# Designing a minibinder against a Streptacidiphilus HK97-gp10 tail component

The target is the bacteriophage HK97-gp10 tail-component protein from Streptacidiphilus.

Target sequence: MAFAYTFDLTRTEIEELLASASNFSGLFGGLKKKILASASARIAERNEGKVTVELSETGIRLTDDRGVRDMVWAKVHYVVERPGLWTTQDVEHGAAILPASAVPEEDRAALAEQLRAWVGGKYTVRDGGVGR

Starting binder: SSEEKEELVREMKRAFEELKRIAERHPSPFTETFEDLFAYLERAMASFDRAKREGDEAEAEKQIQRALYILAIILEIFDEMAEEERSQ

A model of the two together, with the target as the first chain:
């Protein structure tokens, strides 16, 4: 089973999504905040503009004007479902973002269920997830 | 600035040692993930130190950004562990 979505986010929208998704009250929260401030512009630049995301049993493929990023579930470090977005990261390809606004409401429960099945124990829900 | 970058590197190295100690004491579903990430972080920091000694500023900047990114991933996982403990 496969899912495909197209969305167009500005740099500012991505930075706001990343900031709202972060918890800075934990251990080394100050350092985490410095890191995000340094990294968020680069993450936003990598993910801004028109992006098509394809999700399948193999992984997530992101296609845009810069090219294609294929992130295999076996190599990602985690997938997090949060209010407003899904994120995933690996060391080689960086951060990938799927805003909940790009996913029709009728797809959200099925997508979340399928991602959990594909990703396994590395799938995490924070703050109630994207809602269904 | 160079001085701010050096301070950030020292802060990162201190955090790395503490986080490694904590992860070793607290087995979790993320234990193998931590082992991999700590190895990646250590390699990136070694590459940064080498680039600085060789005067390769472009490589040094690349490696420090990689190291910071890896540390951010580690910190995010620790936040997940803390949140699960509060929920249990």
């Amino acid at each position: 089973m496969a899912f495909a979505y197209t969305f167009d986010l500005t740099r500012t929208e991505i930075e706001e999504l990343l900031a709202s998704a972060s918890n800075f009250s934990g251990l080394f929260g100050g350092l985490k905040k410095k890191i995000l401030a340094s990294a968020s512009a680069r993450i936003a630049e990598r993910n801004e503009g028109k992006v098509t995301v394809e999700l399948s049993e193999t992984g997530i493929r992101l296609t845009d004007d810069r090219g294609v990023r294929d992130m295999v579930w076996a190599k990602v470090h985690y997938v997090v479902e949060r209010p407003g977005l899904w994120t995933t990261q690996d060391v080689e390809h960086g951060a990938a973002i799927l805003p909940a606004s790009a996913v029709p409401e009728e797809d959200r429960a099925a997508l979340a269920e399928q991602l959990r099945a594909w990703v396994g124990g590395k799938y995490t829900v924070r703050d109630g997830g994207v809602g269904r | 600035s160079s001085e701010e970058k050096e301070e950030l590197v020292r802060e990162m190295k201190r955090a790395f040692e503490e986080l490694k100690r904590i992860a070793e004491r607290h087995p979790s579903p993320f234990t193998e993930t931590f082992e991999d990430l700590f190895a990646y972080l250590e390699r990136a920091m070694a590459s940064f130190d080498r680039a600085k000694r060789e005067g390769d500023e472009a490589e040094a900047e690349k490696q420090i950004q990689r190291a910071l990114y890896i540390l951010a991933i580690i910190l995010e996982i620790f936040d997940e562990m803390a949140e699960e403990e509060r929920s249990q």

All structures and binding effects here are computed estimates that only experiments could confirm.

## Methionine in place of Ala15, isoleucine in place of Glu80

Methionine in place of Ala15, together with isoleucine in place of Glu80, renders the binder more potent in the predictions. On the binder's first helix, Ala15 touches only the target's Phe28, while the longer methionine also reaches Leu31 and Ile35. On the third helix, Ile80 gives up the glutamate's salt bridge to target Arg126, keeps its contact with Thr124 and settles against the target's Tyr78 and Val80.

Both mutations cover greasy surface, which plausibly outweighs the loss of that salt bridge and another between binder Glu11 and target Lys34. Their shares of the gain can't be separated, and both are carried forward.

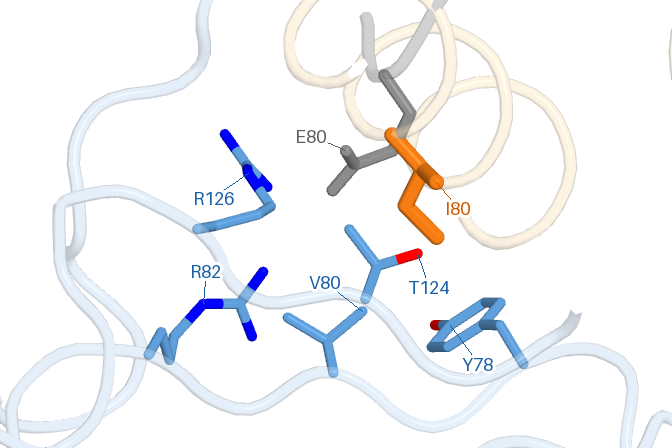
Isoleucine in place of Glu80 beside target Tyr78, Val80, Arg82, Thr124 and Arg126, with the old side chain gray, the new one orange and target residues blue. Dashes in these pictures mark polar contacts in a single prediction; the text goes by what most predictions agree on, which may be fewer bonds.

## Arginine in place of Glu84

With arginine in place of Glu84, computed affinity improves over the best design so far. The glutamate, near the end of the third helix, only grazes the target's Thr124. Arginine is longer and donates hydrogen bonds, here to Thr124 and to the backbone of target Gly121. These probably secure the end of the helix, and Arg84 stays.

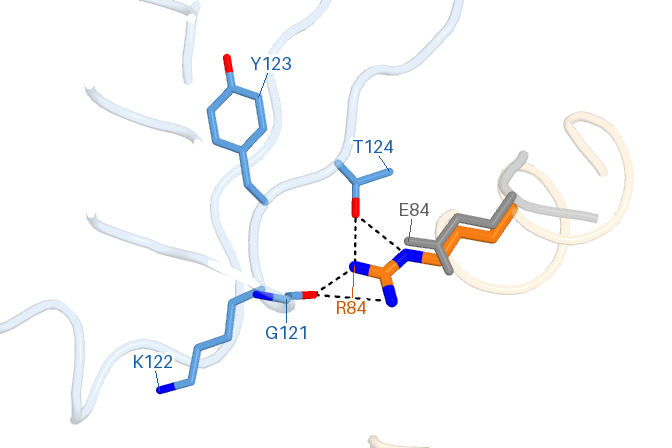
Arginine in place of Glu84, with target Gly121, Lys122, Tyr123 and Thr124.

## Alanine in place of Glu11

The variant with alanine in place of Glu11, set against the best design so far, is predicted to be an equivalent binder. By now this first-helix glutamate only brushes the target's Leu31, and alanine does the same. There seems to be little to lose or gain, so Glu11 remains.

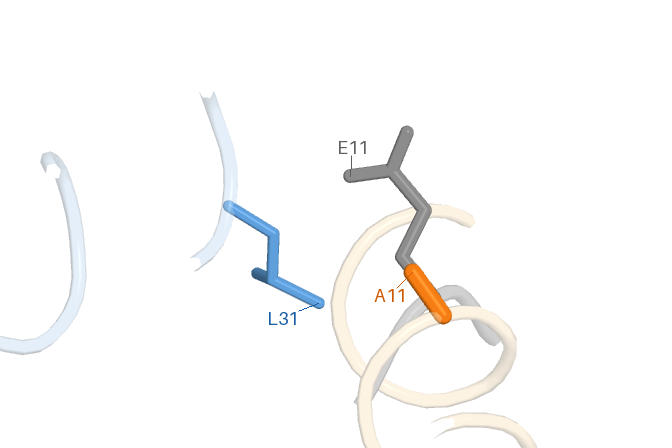
Alanine in place of Glu11, near target Leu31.

## Threonine in place of Ile22, asparagine in place of Glu83

The binder receives threonine in place of Ile22 and asparagine in place of Glu83, and predicted binding suffers. Asn83 still lies against the target's Arg126 and removes a negative charge close to its Asp127, which looks helpful. Position 22, in the first helix, has no lasting contact with the target either way.

Binder Tyr40 does slip off target Glu92, but the contacts offer no clear explanation. Both new residues favor helices less than the old ones, so the cost may lie in the binder's own fold. Neither is kept.

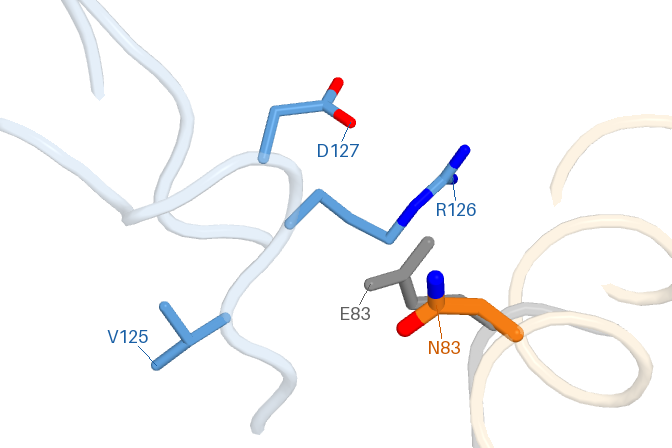
Asparagine in place of Glu83, with target Val125, Arg126 and Asp127.

## Aspartate in place of Leu8, phenylalanine in place of Ile73

Once aspartate is in place of Leu8 and phenylalanine in place of Ile73, modelled affinity is lower. In the first helix, Asp8 trades the leucine's packing against target Lys34 for a salt bridge. In the middle of the third helix, Ile73 rests on the target's His77, Gln89 and Val91, whereas the phenylalanine keeps Gln89 but leaves the other two for Gly94 and Ala95.

The binder's Tyr69 also loses its hydrogen bond to target Gln89, and its Tyr40 lets go of Glu92. Either mutation could be responsible for the decline, and both are dropped.

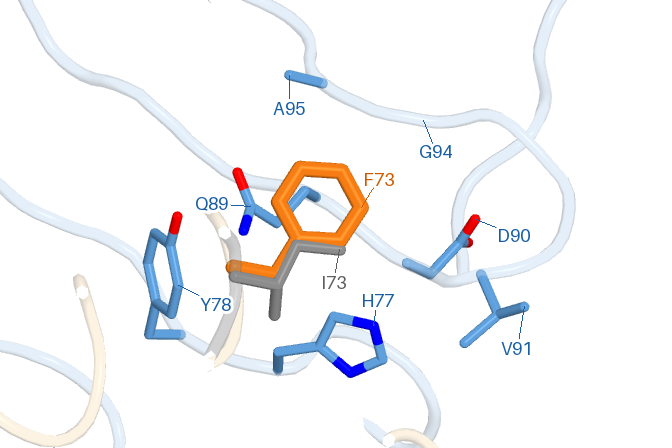
Phenylalanine in place of Ile73, among target His77, Tyr78, Gln89, Asp90, Val91, Gly94 and Ala95.

## Lysine in place of Arg66, phenylalanine in place of Ile80

With lysine in place of Arg66 and phenylalanine in place of Ile80, predicted binding is essentially unaltered. Arg66, on the third helix, has no firm hold on the target, and lysine merely skims its Arg42. Phe80 covers the target's Tyr78, Val80 and Thr124 as isoleucine does, and extends to Arg126. This patch appears to have room for a ring, though the pair brings no net benefit and is not adopted.

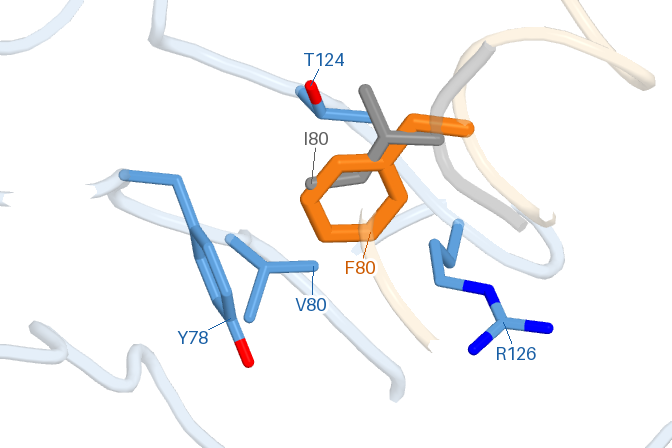
Phenylalanine in place of Ile80, with target Tyr78, Val80, Thr124 and Arg126.

## Phenylalanine in place of Ile73

Phenylalanine in place of Ile73, this time alone, makes the binder less potent in the model. Again the ring leaves the target's His77 and Val91 for Gly94 and Ala95, and again binder Tyr69 and Tyr40 lose their hydrogen bonds to target Gln89 and Glu92.

So this mutation can do harm without Asp8. The likely reason is shape: a compact, branched side chain fits here, while a broad ring sits elsewhere and disturbs its neighbors. Ile73 stays.

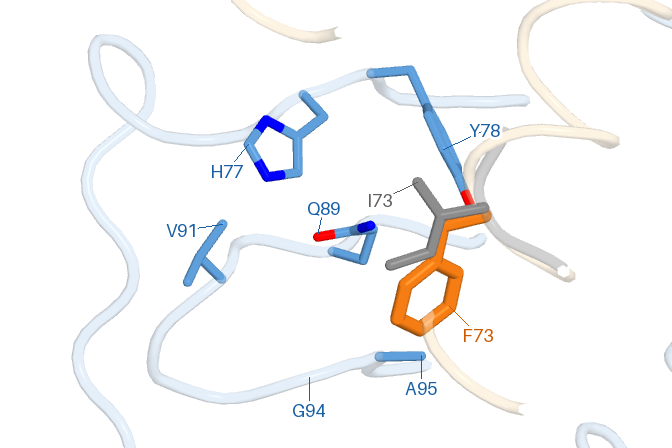
Phenylalanine in place of Ile73, with target His77, Tyr78, Gln89, Val91, Gly94 and Ala95.

## Aspartate in place of Thr33, glycine in place of Gln65

In silico, aspartate in place of Thr33 with glycine in place of Gln65 raises affinity above the best design so far. Thr33, on the second helix, simply leans on the target's His77. Aspartate hydrogen bonds to that histidine and forms a salt bridge with target Lys122. On the third helix, Gly65 gives up the glutamine's hydrogen bond to target Ser38 and makes only glancing contact with Arg42, while binder Tyr40 loses its hold on Glu92.

An acid between a histidine and a lysine is the more obvious source of the gain, but the pair can't be untangled. Both go forward.

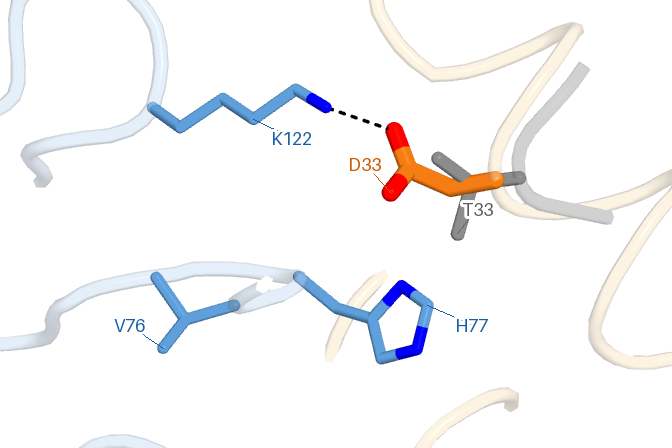
Aspartate in place of Thr33, with target Val76, His77 and Lys122.

## Methionine in place of Leu68

The variant with methionine in place of Leu68 is a stronger predicted binder than the best design so far. From the third helix, leucine meets the target's helical Ile35 and Ser38. Methionine keeps both and reaches Lys34 too. Its longer, unbranched chain can probably follow the helix surface and lie along the hydrocarbon part of the lysine. Met68 is retained.

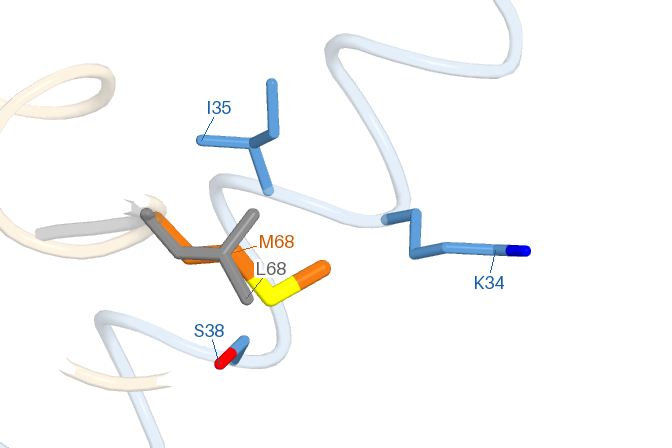
Methionine in place of Leu68, against target Lys34, Ile35 and Ser38.

## Aspartate in place of Glu18, valine in place of Pro29

The next variant has aspartate in place of Glu18 and valine in place of Pro29, and its computed binding is impaired. Asp18, in the first helix, touches the target's Phe28 as the glutamate does. Pro29, in the loop before the second helix, lightly touches target Lys122, and valine loses even that.

More tellingly, the binder's nearby Asp33 loses its salt bridge to Lys122 and its packing against His77, and binder Ile80 comes away from target Val80. Both mutations are set aside.

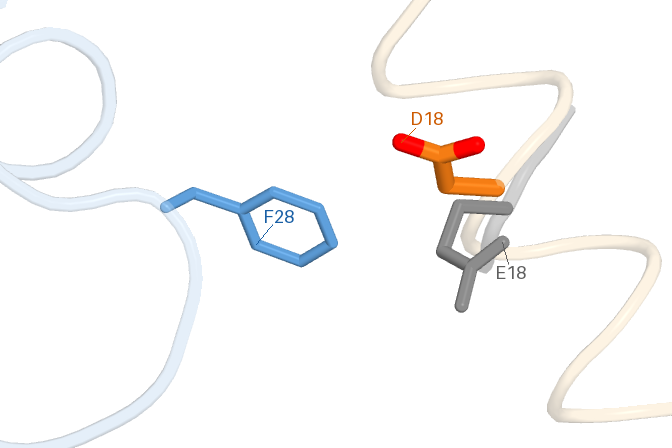
Aspartate in place of Glu18, next to target Phe28.

## Isoleucine in place of Met15, leucine in place of Ile80

With isoleucine in place of Met15 and leucine in place of Ile80, affinity is expected to fall. Ile15 reaches only the target's Phe28, losing the methionine's contacts with Leu31 and Ile35. Leu80 keeps the target's Tyr78, Val80 and Thr124 and adds Arg126. That points to lost reach at position 15 as the likelier cause, though it is not tested alone. Met15 and Ile80 remain.

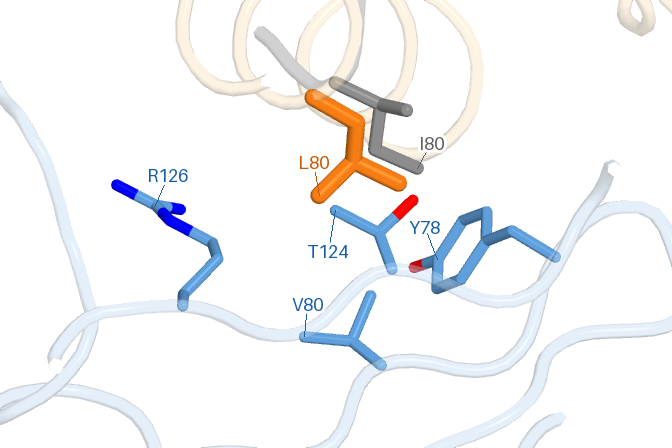
Leucine in place of Ile80, with target Tyr78, Val80, Thr124 and Arg126.

## Glycine in place of Ser1, tyrosine in place of Asp36

Glycine in place of Ser1 and tyrosine in place of Asp36 leave predicted binding about where it was. Neither the terminal serine nor its replacement engages the target. Asp36, on the second helix, doesn't either, but tyrosine lies against the target's His77 and Val91 and hydrogen bonds to Glu92. The contacts don't explain why this brings no gain, and the variant is not taken forward.

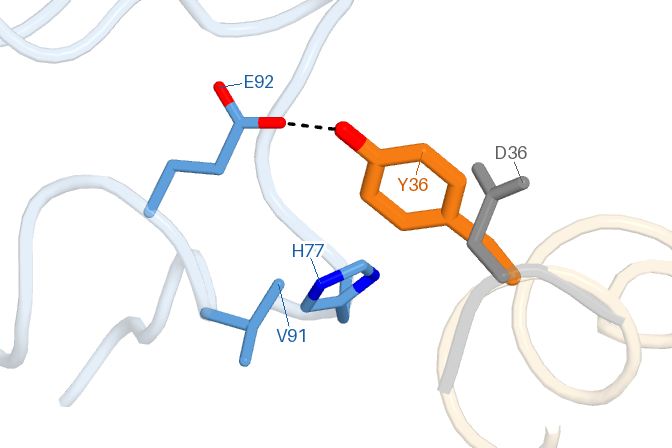
Tyrosine in place of Asp36, with target His77, Val91 and Glu92.

## Tyrosine in place of Asp36, lysine in place of Tyr40

Tyrosine in place of Asp36, now with lysine in place of Tyr40, renders the binder neither more nor less potent in the predictions. Tyr36 makes the same contacts as before. One helical turn along, Lys40 abandons the tyrosine's contact with target Val91 and only approaches Glu92, without forming a salt bridge. Tyr36 may be standing in for Tyr40 on Val91. The best design so far is unchanged.

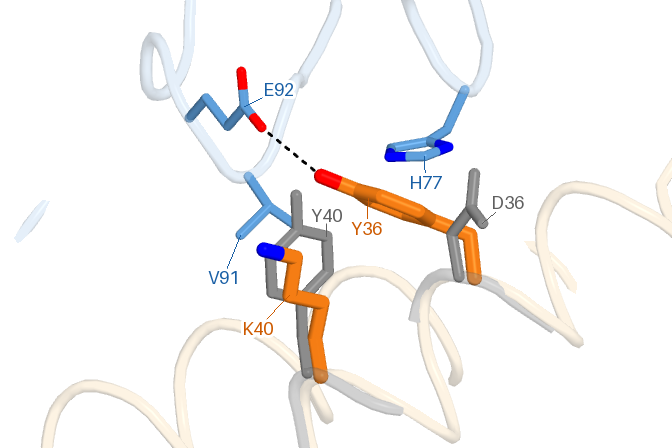
Tyrosine in place of Asp36 and lysine in place of Tyr40, with target His77, Val91 and Glu92.

## Serine in place of Gly65, glycine in place of Ala72

For serine in place of Gly65 with glycine in place of Ala72, computed affinity declines relative to the best design so far. Ser65 gains a hydrogen bond to the target's Arg42. Ala72 sits lightly against the target's Ile35, Leu36 and Ala39, and glycine loses touch with Ala39. Removing the methyl group may leave a gap and loosen the middle of the third helix, although the serine could contribute too. Neither mutation is kept.

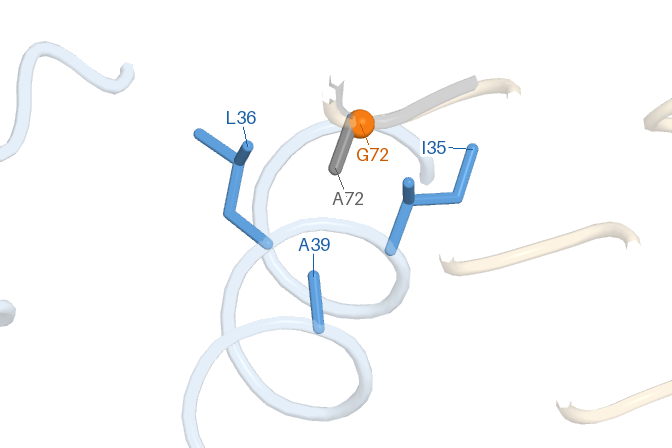
Glycine in place of Ala72, facing target Ile35, Leu36 and Ala39.

## Valine in place of Pro29

The variant with only valine in place of Pro29 is predicted to bind more weakly than the best design so far. The proline's faint contact with target Lys122 disappears, and binder Asp33 loses its salt bridge to that lysine and both its packing and hydrogen bond with His77.

This mutation is therefore harmful without Asp18. Proline's rigid ring probably shapes the loop so that Asp33 meets its partners, and it stays.

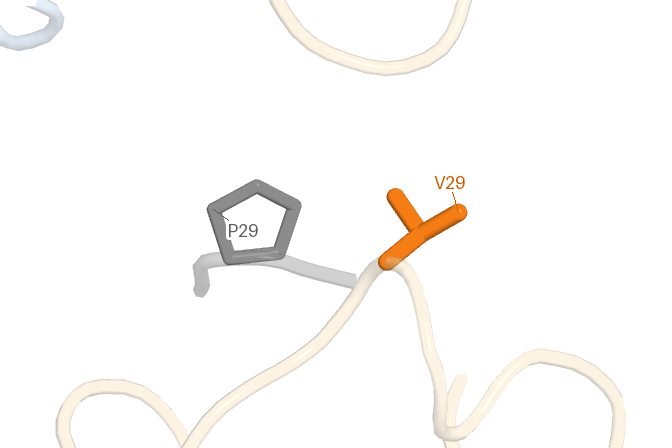
Valine in place of Pro29, with the old binder laid onto the new pose and no target residue close enough to draw.

## Alanine in place of Leu37

The binder is changed by alanine in place of Leu37, with no net effect on modelled binding. Leucine, on the second helix, rests on the target's His77, while alanine just grazes Val91. Binder Tyr69 and Ile73 pick up contacts with target Asp90, which may compensate. Leu37 is left as it is.

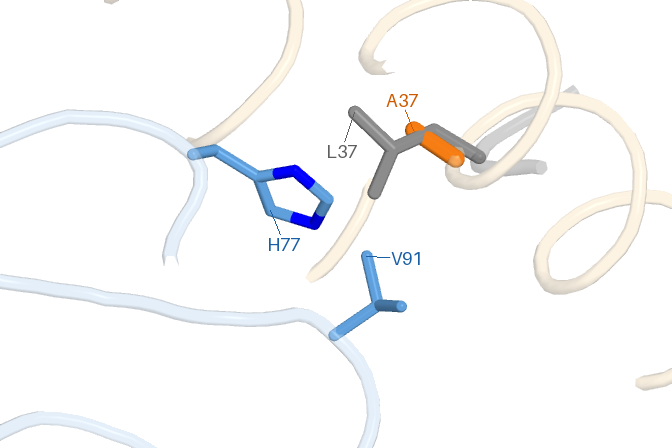
Alanine in place of Leu37, with target His77 and Val91.

## The final design

The best design overall carries Met15, Asp33, Gly65, Met68, Ile80 and Arg84. It is predicted to bind far better than the starting binder, with a confidently modelled interface.

Final sequence: SSEEKEELVREMKRMFEELKRIAERHPSPFTEDFEDLFAYLERAMASFDRAKREGDEAEAEKQIGRAMYILAIILEIFDIMAERERSQ

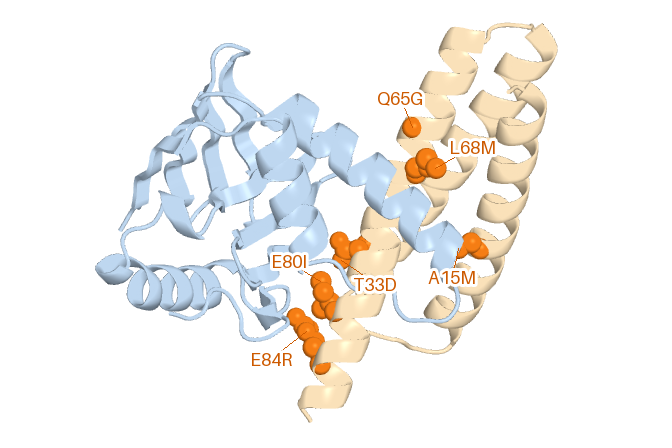
The whole final complex, with the target pale blue, the binder pale orange and side chains that differ from the start as orange spheres.

## What this target wants

The predictions favor long, flexible hydrophobic side chains against the target's Phe28, Leu31, Lys34 and Ile35. Methionines at binder positions 15 and 68 fill this role, supported by Leu8, Leu19, Leu71 and Leu75. Across the target's strands, they favor a compact isoleucine at binder position 73 and a hydrophobic residue at 80, with Tyr69 hydrogen bonding to target Gln89 and the nearby backbone.

The favored polar anchors are an acid at binder position 33 for the target's His77 and Lys122, and arginine at 84 for its Gly121 and Thr124. Binder Glu76 and Asp79 keep their salt bridges throughout to the final design, the former with target Arg82 and Arg126 and the latter with Lys32.

The clearest things to avoid in the binder are phenylalanine at 73 and valine in place of Pro29. Isoleucine at 15, glycine at 72 and threonine at 22 are suspect, though each appears only alongside another mutation. The changes tried at 11, 36, 37 and 40 make little predicted difference, so an added contact is no guarantee of a better design.